Mutating an antibody Fv against a HicB family antitoxin

A lone histidine sits on a helix of the target, in a site otherwise rich in acidic and aromatic side chains. The target is a type II toxin-antitoxin system HicB family antitoxin from Gemmatimonadota, possibly just one domain of it.

Target: MIEYRGYTGIFEYDEEYEFFSGHIIDTRDGINFEGRTVAELKESMRHAVDDYLEFCEEKGRESPGCG

Starting Fv: VH: EVQLQQSGAELVKPGASVKLSCKASGYTFTSYYVYWVKQRPGQGPEWIGEINPFLGLTKFNEKFKSKATLTVDKSSSTAYIQLSSLTSEDSAVYYCSSKHAYFIPLQHGTYWGQGTTLTVSS VL: DVVMTQTPKFLLVSAGDRVTITCKASQSVGNNLAWYQQKPGQSPKLLIYYASNRYTGVPDRFTGSGYGTDFTFTISAVQAEDLAVYFCQQSSPFHITFGGGTKLEIK

Modelled complex:
């Protein structure tokens, strides 16, 4: 698992589609991310968390676990 | 304020290729997948595939893997579908739609383009 | 592929009637199910996401329910402007499929 800005992501390799898929375990809203390599997966997670926090800020929601 | 603006109608000959465009505005282009849908008259929509503009990662309906190529140009916030080896079965309206790349409650077609009519005729 | 079976294919009703449309998935999609309205000559518009949540601006007469494989979409009191084709969409992790559509006409 990987961490970013207080959020924890877990991931696995999908043999059928040949890439990594992951999700955030700390939010009420489901958030997923993906990548062809572990490096891409980590970059995707950072982008997903940053995007989620920006969305929450726009809606006036408080962290953590934002709505 | 969000728009997906698709390119104009196309009339092409069998065997040719065509490239259709979908220009996005009003949202962060790299935070949404662009996916493409084929809809023939009297039939339900068919998902062709999608592209993650941040990574360039694509997923396809197996039926369309050899027919369609998906690309993006991040600098112009434009997604493209290229359809090859055209036949009359490819005549349809093609829609682009966007769904959030990460946020599961928004991973459905929230925004849709107006559609591009493709006619393949000899 | 997850096959979405939508019934009925056609409804002719009077204004004020209650309409019920169902989608059945060939395998569980959890609550990753959306409902769309497509008026003649227009692109689809999202009505319901996550099986039961109304999208912004969607009137209260439109509701959705279900989980897993069996999903229901309801219009509680049909209005003339509801003339459209309605279809469901599932979003499994790696592909999207649509129901075949229900054409709703108001007499």
């Amino acid at each position: 698992m990987i961490e970013y800005r207080g959020y924890t992501g877990i991931f696995e390799y999908d043999e059928e589609y040949e890439f990594f898929s992951g999700h955030i375990i700390d939010t009420r809203d489901g958030i997923n991310f993906e990548g062809r390599t572990v490096a891409e997966l980590k970059e995707s997670m950072r982008h997903a968390v940053d995007d989620y926090l920006e969305f929450c800020e726009e809606k006036g929601r408080e962290s953590p676990g934002c709505g | 304020e969000v728009q997906l603006q698709q390119s104009g109608a196309e009339l092409v000959k069998p065997g040719a290729s065509v490239k259709l465009s979908c220009k996005a505005s009003g949202y962060t282009f790299t935070s949404y997948y662009v996916y493409w849908v084929k809809q023939r008259p009297g039939q339900g929509p068919e998902w062709i595939g999608e592209i993650n503009p941040f990574l360039g990662l694509t997923k396809f309906n197996e039926k369309f893997k050899s027919k369609a190529t998906l690309t993006v140009d991040k600098s112009s916030s434009t997604a493209y579908i290229q359809l090859s080896s055209l036949t009359s079965e490819d005549s349809a309206v093609y829609y682009c739609s966007s769904k959030h790349a990460y946020f599961i409650p928004l991973q459905h077609g929230t925004y849709w383009g107006q559609g591009t009519t493709l006619t393949v005729s000899s | 592929d997850v096959v979405m079976t939508q019934t009925p294919k056609f409804l002719l009703v009077s204004a004020g009637d209650r309409v019920t449309i169902t989608c059945k998935a060939s395998q569980s999609v959890g609550n990753n199910l959306a409902w769309y309205q497509q008026k003649p000559g227009q692109s689809p518009k999202l009505l319901i996401y996550y099986a039961s949540n109304r999208y912004t601006g969607v009137p209260d007469r439109f509701t959705g329910s279900g989980y897993g494989t069996d999903f229901t979409f309801t219009i509680s009191a049909v209005q003339a402007e509801d003339l459209a084709v309605y279809f469901c969409q599932q979003s499994s992790p790696f592909h999207i499929t649509f129901g075949g559509g229900t054409k709703l006409e108001i007499k």

Every structure and effect here is computed by modelling the interface, and none is measured. Numbering runs sequentially along each chain, without an antibody numbering scheme. Each mutant is made from the incumbent, the best design so far, and compared with it.

1. Q: Heavy-chain F103, in CDR-H3, packs against target D29, Y52 and F55. Before I order F103Q, does it hurt predicted binding? A: No, it is essentially neutral, and the incumbent stays. The pose shifts, and glutamine gives up that packing while making a backbone hydrogen bond to target G30. Gains elsewhere, such as heavy-chain N52 bonding to target E34, may offset the losses.

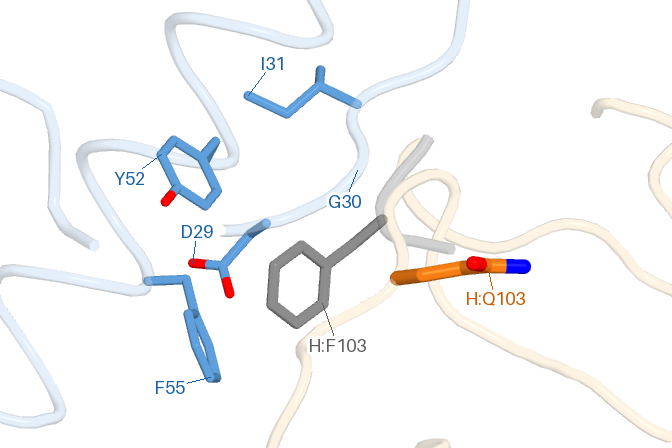
Heavy-chain F103Q near target D29, Y52 and F55, with the old side chain gray, the new one orange and target residues blue. Dashes in these pictures mark polar contacts in a single prediction; the description keeps to bonds found in a majority of the models.

2. Q: Heavy-chain L55, in CDR-H2, packs on target E40 and makes a backbone hydrogen bond to R36. Does L55E reduce affinity? A: Yes, predicted affinity drops sharply. No reliable pose emerges, but a carboxylate beside target E40 would plausibly be repelled.

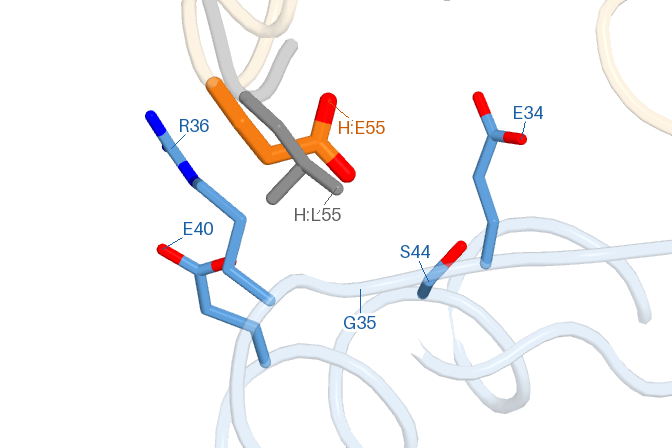
Heavy-chain L55E, laid onto the earlier pose, near target R36 and E40.

3. Q: Heavy-chain G56 only grazes target R36. Would G56A strengthen the grip? A: No, modelled binding stays roughly where it was. Alanine grazes the same arginine, and heavy-chain Y33 gains packing on target E34. The methyl seems tolerated, but is not kept.

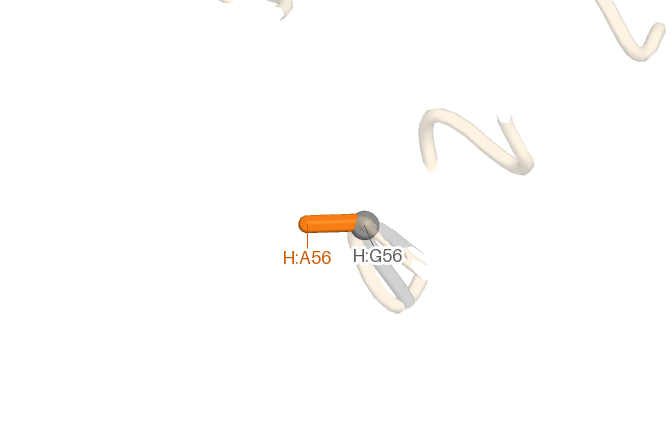
Heavy-chain G56A, with no target residue close enough to draw.

4. Q: Heavy-chain V34 has no steady target contact, while F54 packs on the helix at target E43 and H47. Does binding rise after V34I/F54H? A: No, the prediction stays flat, and neither is kept. I34 remains out of contact and H54 only brushes the helix. Light-chain F94 loses its packing, perhaps balanced by gains such as heavy-chain K59 against target Y17.

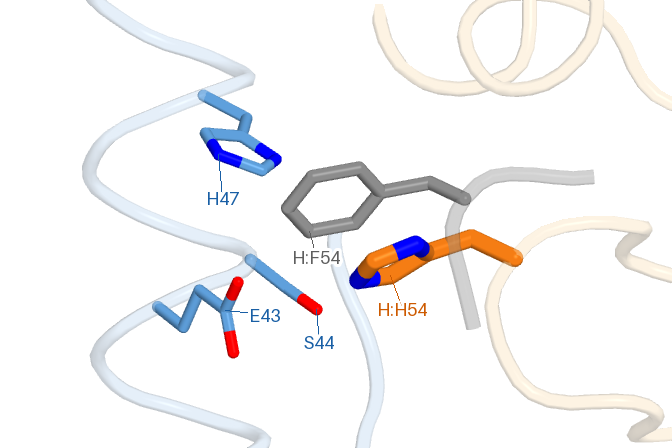
Heavy-chain F54H beside target E43, S44 and H47.

5. Q: Heavy-chain I104 packs on target G30 and N32 and bonds backbone to backbone with G30. Light-chain F94 rests on target Y17 and F19. Does I104M/F94M improve, impair or maintain binding? A: It is predicted to maintain it, so the incumbent stands. Heavy-chain M104 preserves the old contacts, and light-chain M94 packs on target D14 and Y17, with a backbone hydrogen bond to the latter. Flexible, nonpolar methionine apparently serves in both places.

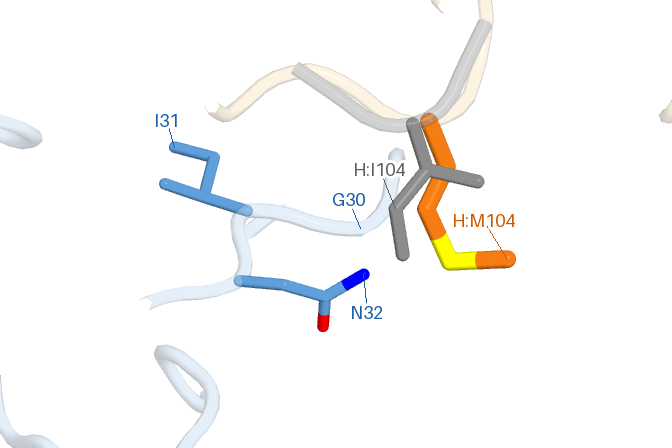
Heavy-chain I104M beside target G30, I31 and N32.

6. Q: Heavy-chain L57 lies against target F19, E34 and R36, and heavy-chain F103 against D29, Y52 and F55. Tighter or looser after L57V/F103D? A: Looser, by prediction, with no dependable pose. Valine has less reach, and aspartate would bring negative charge near target D29. Either could be responsible.

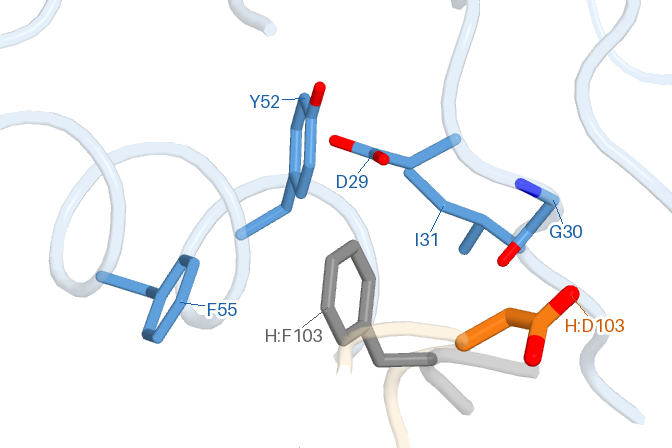
Heavy-chain F103D, laid onto the earlier pose, near target D29, Y52 and F55.

7. Q: Take heavy-chain F103 alone, on target D29, Y52 and F55. Before F103H goes on the order sheet, does it hurt? A: No, it is computed to be about neutral, and is not adopted. Histidine lets go of target D29 but still packs on Y52 and F55, so a smaller, more polar ring seems adequate.

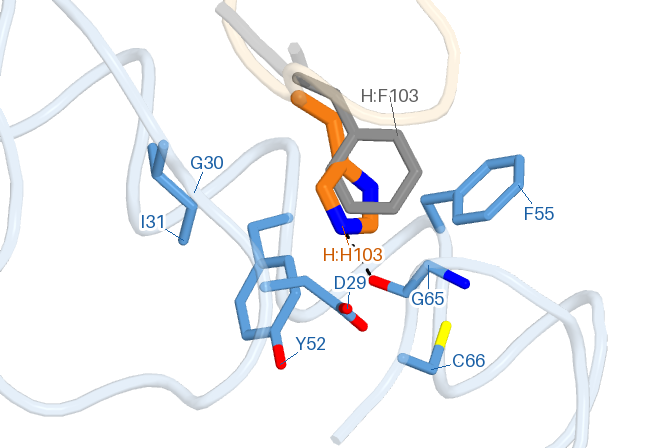
Heavy-chain F103H near target D29, Y52 and F55.

8. Q: Heavy-chain L55 contacts target R36 and E40. Does L55D reduce affinity? A: Yes, predicted affinity falls steeply, and the model settles on no pose. Acids of both lengths fare badly here, which suggests charge repulsion, lost leucine packing or both.

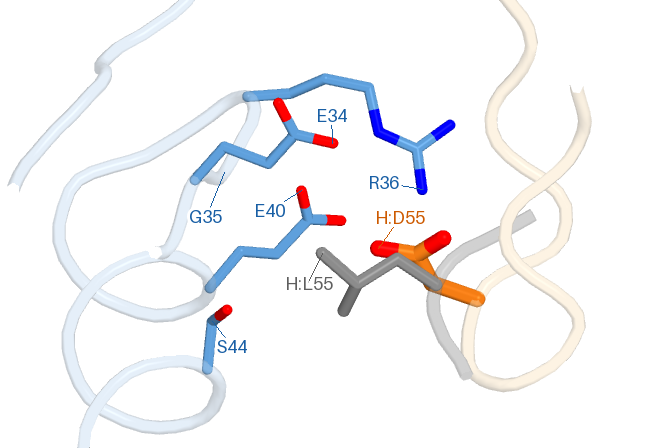
Heavy-chain L55D, laid onto the earlier pose, near target R36 and E40.

9. Q: Heavy-chain F103 packs on target D29, Y52 and F55, while heavy-chain Q107 just brushes N32. Would F103I/Q107K strengthen the grip? A: Yes, modelled binding strengthens, and this mutant becomes the incumbent. I103 packs on target D51, Y52 and F55, and K107 still only brushes N32. Heavy-chain L55 loses its bond to target R36 but gains packing on E43, while heavy-chain E50 comes close to the like-charged target E34. Isoleucine may fit the helix better, or lysine may suit the acidic target, but we cannot divide the credit.

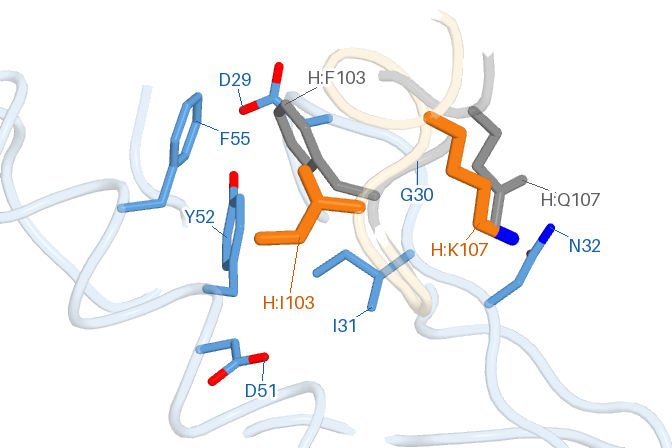
Heavy-chain F103I/Q107K with target N32, D51, Y52 and F55.

10. Q: Heavy-chain T58 makes a backbone hydrogen bond to target R36. Heavy-chain Y102 packs on target F33, H47 and A48, hydrogen-bonds to H47 and pairs backbones with N32. Does binding rise after T58Q/Y102L? A: No, it is predicted to fall a long way, and no pose is trustworthy. Leucine lacks tyrosine's ring and hydroxyl, a plausible cause, though Q58 may contribute.

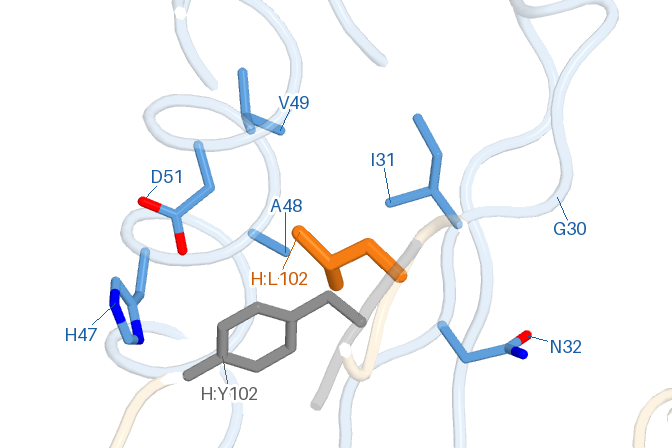
Heavy-chain Y102L near target N32, H47 and A48.

11. Q: Heavy-chain I104 sits on target G30 and N32, and heavy-chain L106 on F55. Does I104Y/L106P improve, impair or maintain binding? A: It is expected to impair it severely. Y104 keeps the backbone bond to target G30 but loses the packing, and P106 has no steady contact. Tyrosine may be too bulky, or proline may distort CDR-H3.

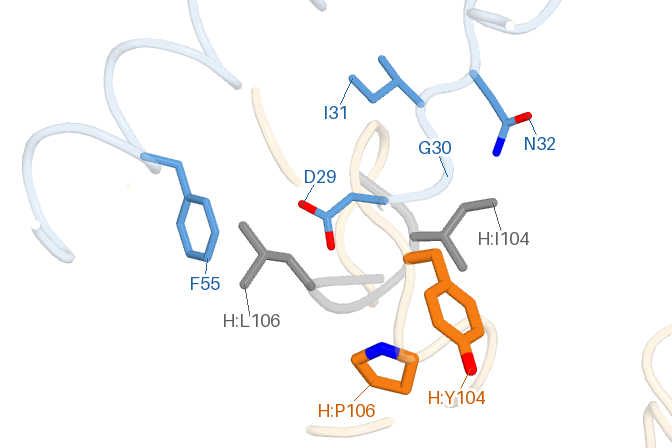
Heavy-chain I104Y/L106P with target G30, N32 and F55.

12. Q: Heavy-chain Y102 spans target N32, F33, H47 and A48, while light-chain P93 has no steady contact. Tighter or looser after Y102T/P93Q? A: Looser in the model. Heavy-chain T102 keeps the backbone pairing and packs on target N32 and A48, but no longer engages F33 or H47. Light-chain Q93 remains out of contact. Threonine is probably too short, although losing the proline could matter indirectly.

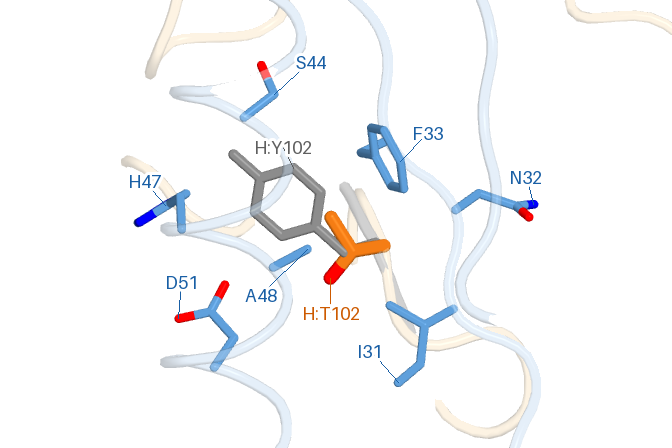
Heavy-chain Y102T near target N32, F33, H47 and A48.

13. Q: Heavy-chain Y33, in CDR-H1, packs on and hydrogen-bonds to target E34. Heavy-chain L57 packs on target E34 and R36. Before I order Y33L/L57P, does it hurt? A: Yes, predicted binding suffers greatly. L33 makes no steady contact, and P57 trades its packing for a backbone hydrogen bond to target R36. Proline may reshape CDR-H2, but this pair cannot isolate the cause.

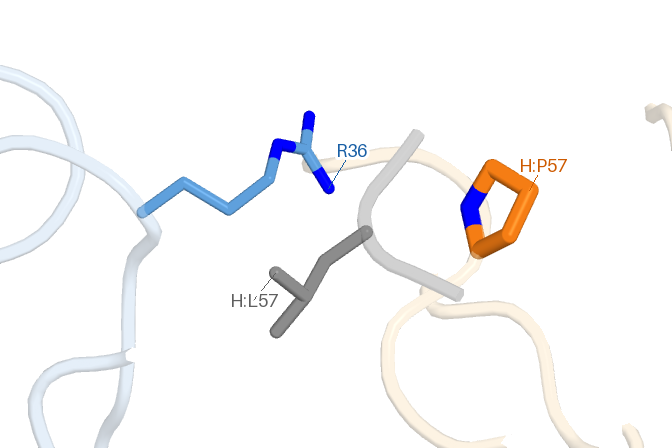
Heavy-chain L57P near target R36, with the old binder laid onto the new pose.

14. Q: Heavy-chain L57 covers target E34 and R36, and heavy-chain Y102 reaches F33, H47 and A48. Does L57E/Y102V reduce affinity? A: Yes, computed affinity drops heavily, leaving no credible pose. Glutamate may be repelled by target E34, and valine cannot match tyrosine's reach. Either would fit the earlier mutants at these positions.

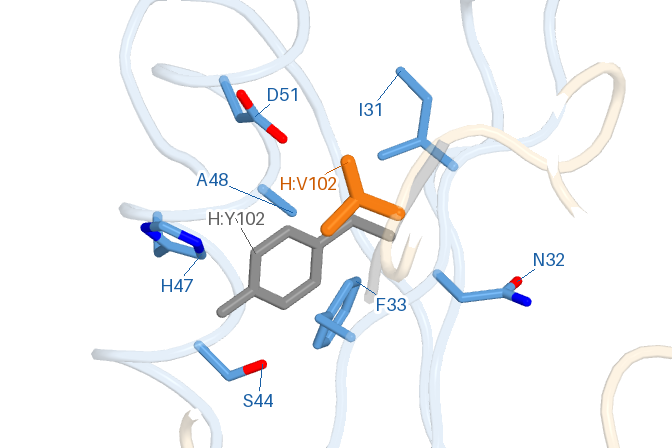
Heavy-chain Y102V near target F33, H47 and A48.

15. Q: Heavy-chain Y33 packs against target E34 and hydrogen-bonds to it. Would Y33D strengthen the grip? A: Yes, predicted binding strengthens, giving a new incumbent. D33 has no steady target contact, and heavy-chain E50 no longer crowds target E34. That relief may help, but it also occurs in mutants 11 and 12, so the contacts do not fully explain the gain. Y33 is evidently dispensable, which casts more suspicion on the proline in mutant 13.

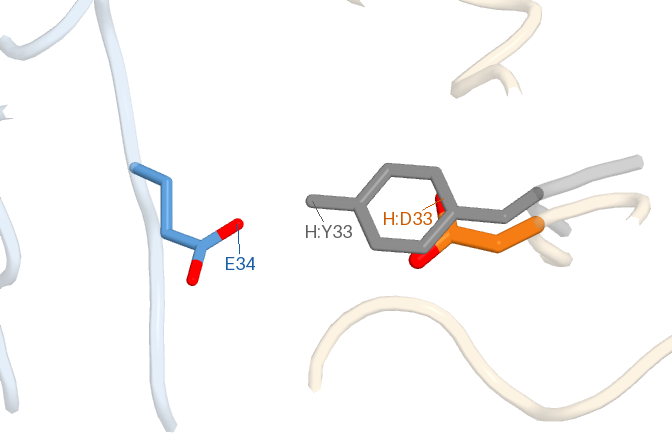
Heavy-chain Y33D beside target E34.

16. Q: Heavy-chain A101 lightly touches target N32, and heavy-chain I103 packs on Y52 and F55. Does binding rise after A101R/I103S? A: No, the model has it falling far, without a reliable pose. Serine offers little packing surface, but glutamine was tolerated there in the starting design, so crowding by arginine is also a suspect.

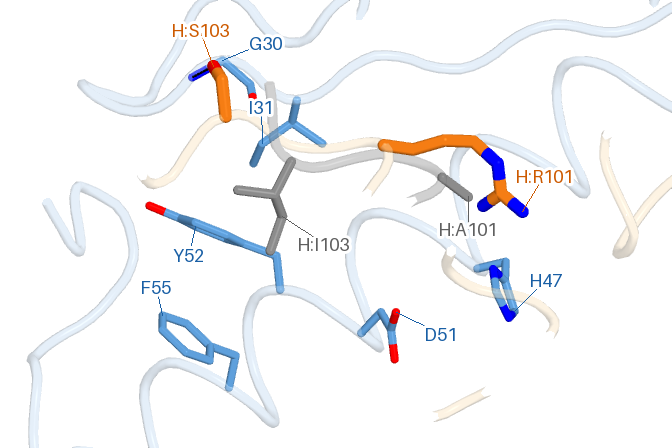
Heavy-chain A101R/I103S near target H47, D51, Y52 and F55.

17. Q: Heavy-chain I103 rests on target Y52 and F55, and heavy-chain L106 on F55. Does I103R/L106Y improve, impair or maintain binding? A: It is predicted to impair it badly, and the incumbent stays. The pose shifts, with R103 leaving the aromatics for target D51 and Y106 remaining on F55. Heavy-chain S31 and F54 lose their hold on the helix, and heavy-chain D33 nears target E34. The larger side chains may push the binder out of place.

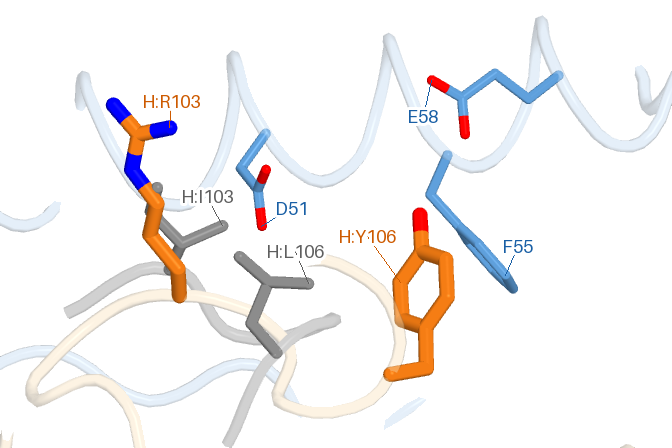
Heavy-chain I103R/L106Y near target D51, F55 and E58, with the old binder laid onto the new pose.

The best design overall is mutant 15, carrying heavy-chain Y33D/F103I/Q107K. Its predicted binding is far better than the start's, though confidence in the modelled interface is only moderate.

Final Fv: VH: EVQLQQSGAELVKPGASVKLSCKASGYTFTSYDVYWVKQRPGQGPEWIGEINPFLGLTKFNEKFKSKATLTVDKSSSTAYIQLSSLTSEDSAVYYCSSKHAYIIPLKHGTYWGQGTTLTVSS VL: DVVMTQTPKFLLVSAGDRVTITCKASQSVGNNLAWYQQKPGQSPKLLIYYASNRYTGVPDRFTGSGYGTDFTFTISAVQAEDLAVYFCQQSSPFHITFGGGTKLEIK

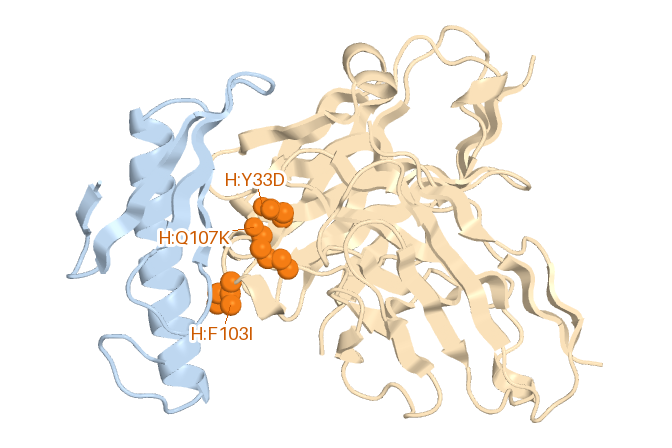
The final complex, with the target pale blue, the binder pale orange and side chains that differ from the start as orange spheres.

What does this target want? The predictions favor a CDR-H3 that pairs backbones with target G30 and N32 while packing against the helix. Tyrosine is preferred at heavy-chain 102, where it reaches target H47 and A48. Every smaller replacement fares worse, although each comes with another mutation. Heavy-chain 103 accepts several uncharged side chains, and the best design puts isoleucine on target Y52 and F55, with lysine at 107. Aliphatic side chains appear to suit heavy-chain 104 and 106.

Around that core, heavy-chain S31 and H100 hydrogen-bond to target D51, heavy-chain F54 and L55 cover the helix from E40 to H47, and heavy-chain K59 forms a salt bridge with E34. Light-chain F94 covers target Y17 and F19. Heavy-chain 33 needs no direct contact, and aspartate is favored over tyrosine there.

The clearest thing to avoid is an acid at heavy-chain 55. On the weaker evidence of paired mutations, the predictions also favor keeping heavy-chain L57 and avoiding charge or serine at 103, arginine at 101, tyrosine at 104, and proline or tyrosine at 106.